# Mutating a nanobody against a Xanthomonadales dehydratase

How does a binder cover a surface where greasy and charged side chains sit side by side? This site on a dehydratase from Xanthomonadales combines a helix bearing leucines, acids and a histidine with neighboring loops and a short strand. Hydrocarbon is generally favorable to bury, whereas polar groups that lose their water need new partners.

Target sequence: MEFVVGHDHPSLPGHFPGRPLVPGVLVLDHVLAAIELRHGPLGALRLPQVKFASPLLPGEAARVELEGGAPRWRFRVLRDATLIASGEVVQS

Starting nanobody: QLQLVESGGGLVQAGGSLRLSCTASGSADIYGWFRQGPGKEREFVAVIMRLEPTTYYVDSVKGRFTISRDNAKNTLYLQMNSLKSEDTAVYYCAAKNYGSLLWQYWGKGTRVTVSS

All structures and binding outcomes here were predicted by computation, not measured. Residues are numbered sequentially along each chain, not by an antibody scheme. Each step was made on the best design so far, called the reference, and only predicted improvements were carried forward.

## Step 1: L51D

L51, in the nanobody's second binding loop (CDR2), lay against target H9 and hydrogen-bonded to it through the backbone. The model's output for L51D was essentially unaltered binding.

D51 touched target P10 instead, while binder E52 picked up a hydrogen bond to H9. That exchange may have balanced out, and the starting design remained the reference.

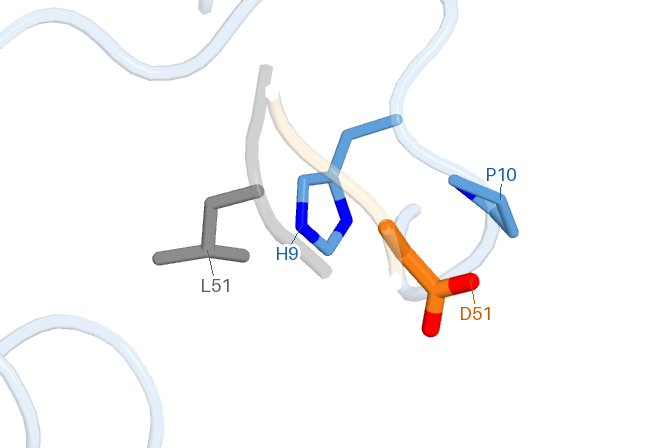
L51D near target H9 and P10, with the old binder laid onto the new pose, the old side chain gray, the new one orange and target residues blue. Only one of the repeated predictions is pictured each time, with dashes for its possible hydrogen bonds; the discussion ignores those that don't recur across predictions.

## Step 2: L101E

L101, in the third binding loop (CDR3), nestled among target L32, L45 and L47. After L101E, the nanobody was predicted to hold the target far more loosely than the reference did.

No reliable pose emerged. A likely reason is that a cluster of leucines offers a carboxylate little to replace its water.

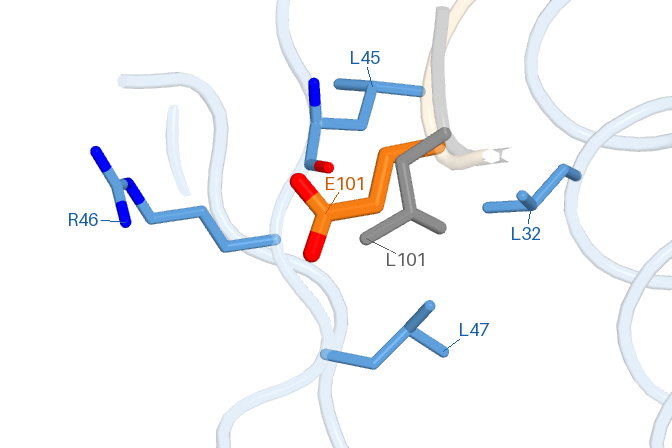
L101E beside target L32, L45, R46 and L47.

## Step 3: M49Q

M49 in CDR2 rested on D29 and H30 of the target helix. M49Q was expected to weaken binding greatly.

The variant could not be placed with confidence. Glutamine has about methionine's reach, so its polar amide was a more plausible problem than its size.

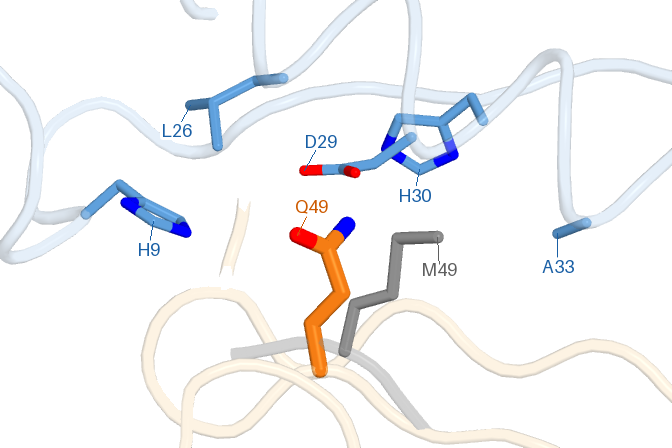
M49Q laid onto the earlier design's pose, near target L26, D29, H30 and A33.

## Step 4: M49R

Here the same methionine, lying against target D29 and H30, became a positively charged arginine. According to the prediction, M49R made the nanobody worse at holding the target.

The pose was again uncertain, though the loss was smaller than with glutamine. Attraction to D29 may have partly offset the cost of replacing a nonpolar side chain.

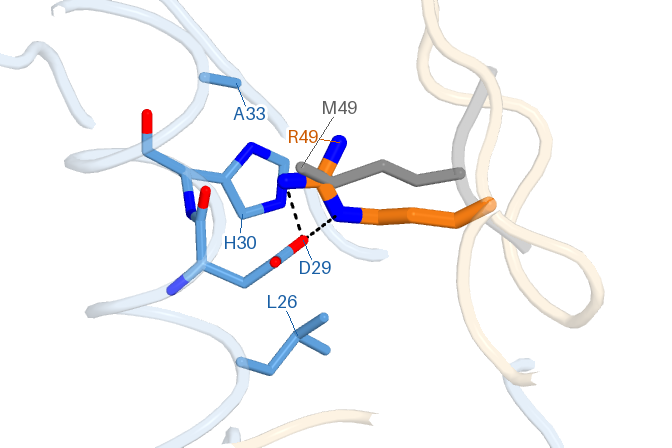
M49R beside target L26, D29, H30 and A33.

## Step 5: Y98H

Y98 in CDR3 touched target H9 and L26 and formed a hydrogen bond with H9. Owing to Y98H, the modelled complex strengthened, and this variant became the reference.

H98 kept the L26 contact, left H9, and both touched and hydrogen-bonded to target D29. The smaller ring probably placed a hydrogen-bond donor where the acid could use it.

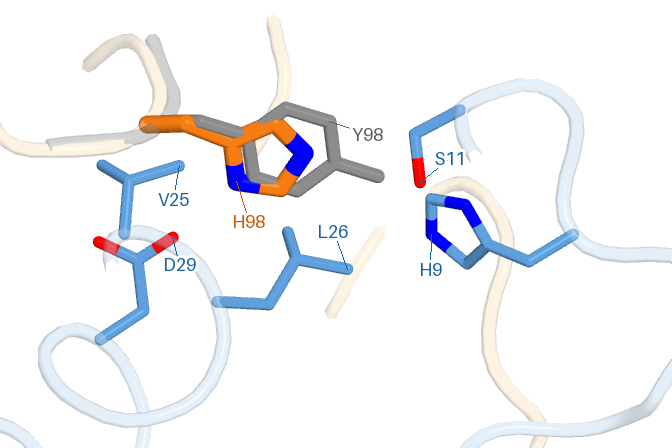
Y98H among target H9, V25, L26 and D29.

## Step 6: L102I

L102 in CDR3 leaned on A44 in a target loop. For L102I, the model returned about the same binding, so leucine stayed.

I102 still met A44. Binder L101 gained contact with target L32 while binder W103 lost its packing against target E36, changes that may have cancelled.

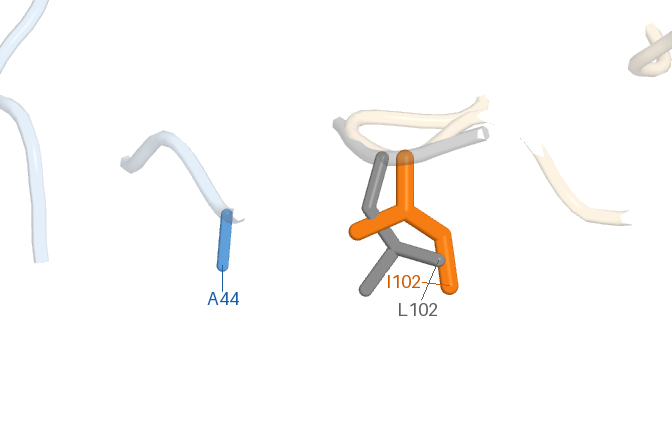
L102I next to target A44.

## Step 7: G99E

G99 in CDR3 used its backbone to hydrogen-bond to target D29. With G99E, the predicted grip was looser than the reference's.

E99 preserved that bond and added contact with target V25. Bringing one acid close to another, or losing glycine's backbone freedom, may have cost more than the extra contact repaid.

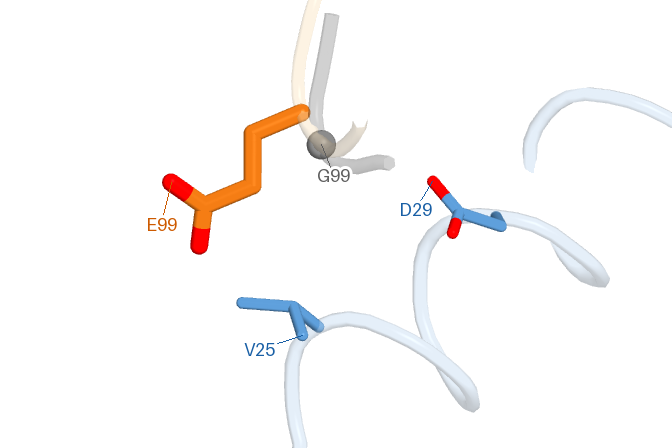
G99E beside target V25 and D29.

## Step 8: H98L

Binder H98 sat against target L26 and D29, with a hydrogen bond to the latter. H98L was expected to weaken binding sharply.

There was no dependable pose to inspect. Leucine's side chain cannot form hydrogen bonds, so it probably deprived D29 of a partner.

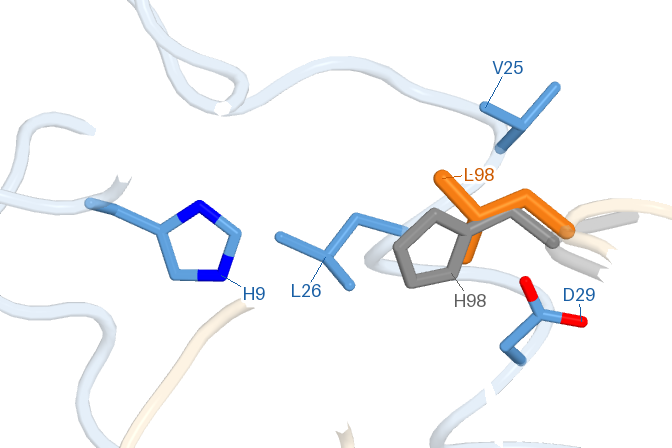
H98L among target H9, V25, L26 and D29.

## Step 9: R50V+L51D

In the reference's CDR2, R50 had no consistent target contact, and L51 now touched target P10. The prediction had R50V+L51D making the nanobody better at holding the target, and both mutations were carried forward.

V50 made no lasting contact either, and D51 stayed on P10, so the contacts did not explain the gain. L51D alone had been neutral, but that was before Y98H, and R50V was not tested separately. The credit belongs to the pair.

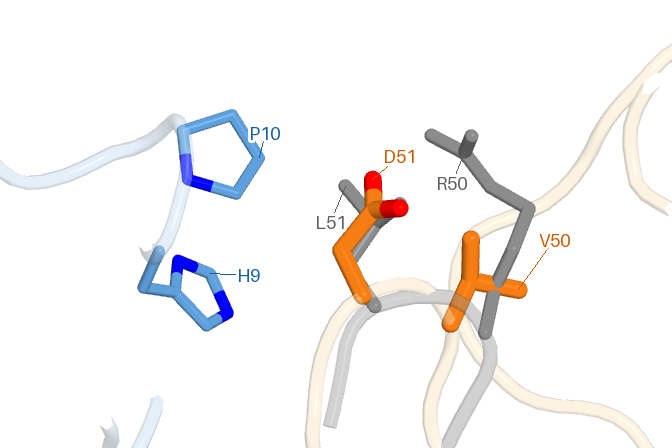
R50V+L51D near target H9 and P10.

## Step 10: L101I

Binder L101 lay against target L45 and L47, and its backbone hydrogen-bonded to that of L45. With L101I, the computed complex weakened severely.

I101 retained only the packing against L45. Binder L102 also lost target A44, although binder E52 gained a hydrogen bond to target H9. Isoleucine branches closer to the backbone than leucine, which may have pushed the two chains apart.

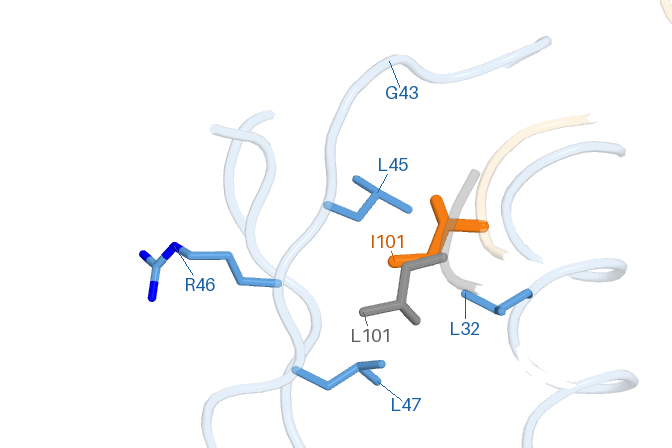
L101I beside target L32, G43, L45 and L47.

## Step 11: Y31M

Y31, in the first binding loop (CDR1), had no persistent contact with the target. The computed result for Y31M was roughly unchanged binding.

M31 likewise found no steady partner, and the reference kept its tyrosine.

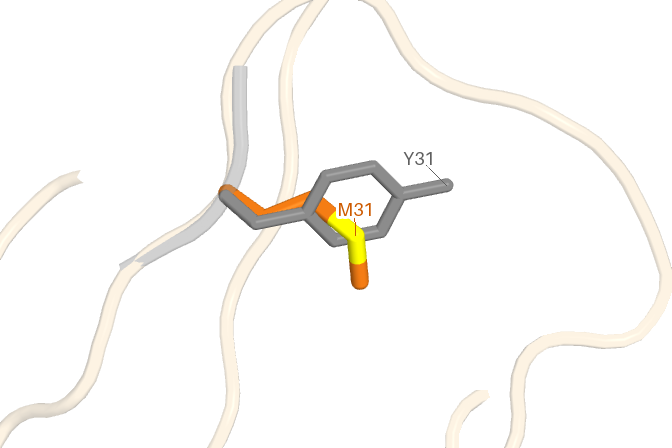
Y31M, with no target residue close enough to draw.

## Step 12: I30Y

Next door in CDR1, I30 pressed against target D29. After I30Y, the modelled nanobody held on much more loosely than the reference.

Its placement was uncertain. Tyrosine's bulky ring may have crowded the area where binder H98 and G99 also met D29.

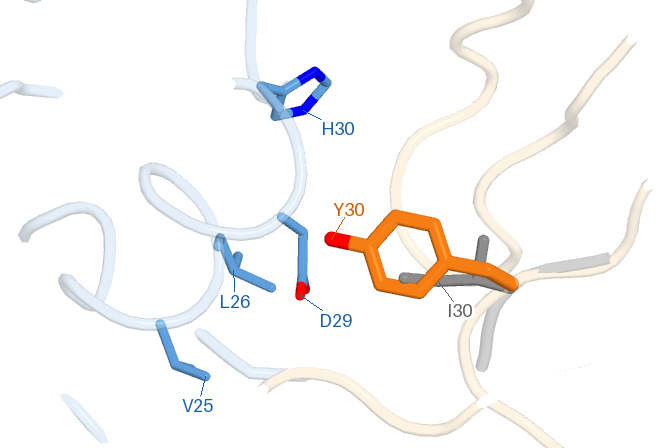
I30Y laid onto the earlier design's pose, near target V25, L26, D29 and H30.

## Step 13: K96G

K96, near the base of CDR3, only grazed target L32 and E36. K96G was expected to weaken binding by a wide margin.

No trustworthy pose resulted, and such faint contacts hardly explained the loss. Lysine may have supported the loop's shape or complemented the nearby target acids, while glycine would add flexibility and remove the charge.

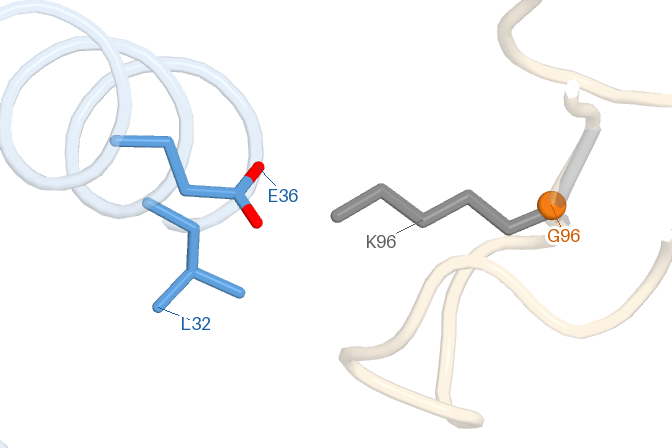
K96G laid onto the earlier design's pose, near target L32 and E36.

## Step 14: H98L

With R50V+L51D now present, binder H98 still touched target L26 and hydrogen-bonded to D29. According to the model, H98L again made the nanobody far worse at holding the target.

L98 merely brushed target S11, V25, L26 and D29, while binder E52 gained contact with target H30. The repeated loss supported the idea that this position benefits from a side chain able to donate a hydrogen bond.

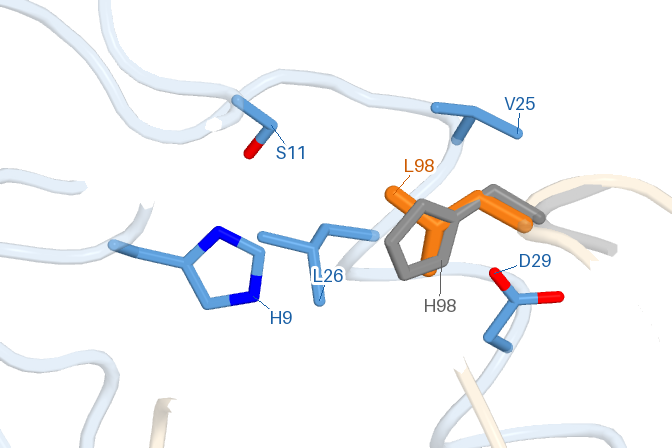
H98L among target S11, V25, L26 and D29.

## Step 15: L102Q

Binder L102 was still resting on target A44. Owing to L102Q, the predicted complex strengthened, and the mutation joined the reference.

Q102 touched the same alanine, leaving no obvious explanation in the contacts. If the position is partly exposed, glutamine might suit the surrounding water better than either leucine or isoleucine.

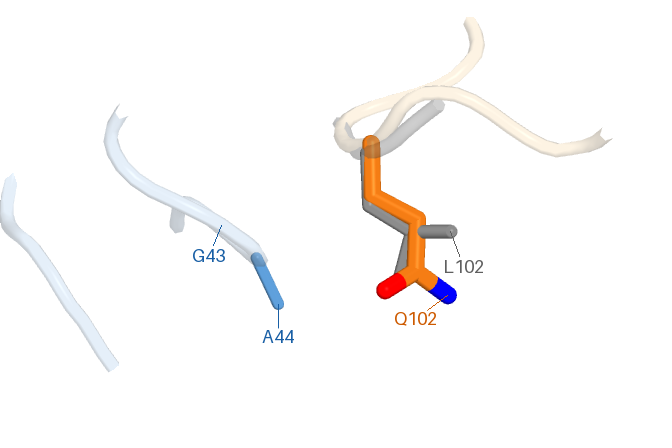
L102Q next to target G43 and A44.

## Step 16: Y31M

Binder Y31, still without a steady target partner, was replaced in the design carrying Q102. The model's output for Y31M was improved binding, and the mutation was kept.

M31 made no stable contact, but binder E52 shifted its packing from target H9 to H30. Because the same mutation had been neutral before L102Q, any benefit was probably indirect and dependent on the rest of the sequence.

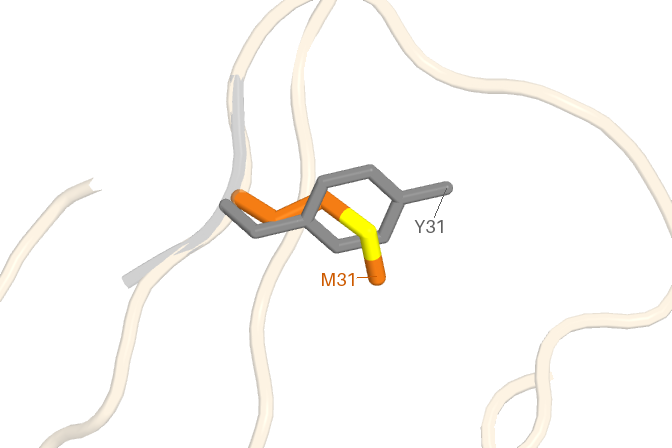
Y31M, with no target residue within drawing range.

## The resulting design: Y31M+R50V+L51D+Y98H+L102Q

The variant from step 16 was the best overall. It had a confidently modelled interface and was predicted to bind far better than the starting nanobody.

Final sequence: QLQLVESGGGLVQAGGSLRLSCTASGSADIMGWFRQGPGKEREFVAVIMVDEPTTYYVDSVKGRFTISRDNAKNTLYLQMNSLKSEDTAVYYCAAKNHGSLQWQYWGKGTRVTVSS

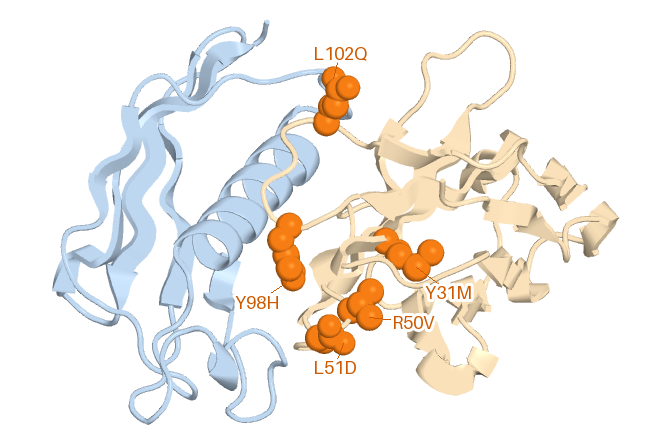
The whole final complex, with the target pale blue, the nanobody pale orange and side chains that differ from the start as orange spheres.

## What this target wants from a binder

The predictions favored a close, partly polar fit around target D29. Binder H98 and the backbone of G99 supplied hydrogen bonds, while I30 and M49 supplied nonpolar packing. Histidine outperformed tyrosine at binder position 98, and leucine fared far worse. Tyrosine at 30, glutamine or arginine at 49, and glutamate at 99 were also disfavored.

At target L45 and L47, the models favored leucine at binder position 101, together with its backbone hydrogen bond. Both charge and shape appeared to matter, since glutamate and isoleucine each brought large predicted losses. Aromatic and polar residues extended the interface, though they were never varied: binder F34 met target P41, F44 met L37, E52 and T54 met H30, Y56 spanned M1, H30, A33 and L37, and W103 hydrogen-bonded to E36.

Elsewhere on the binder, the predictions favored glutamine at 102, V50 and D51 as a pair, and methionine at 31 once the others were present. They also argued against stripping K96 down to glycine, however lightly that lysine touched the target.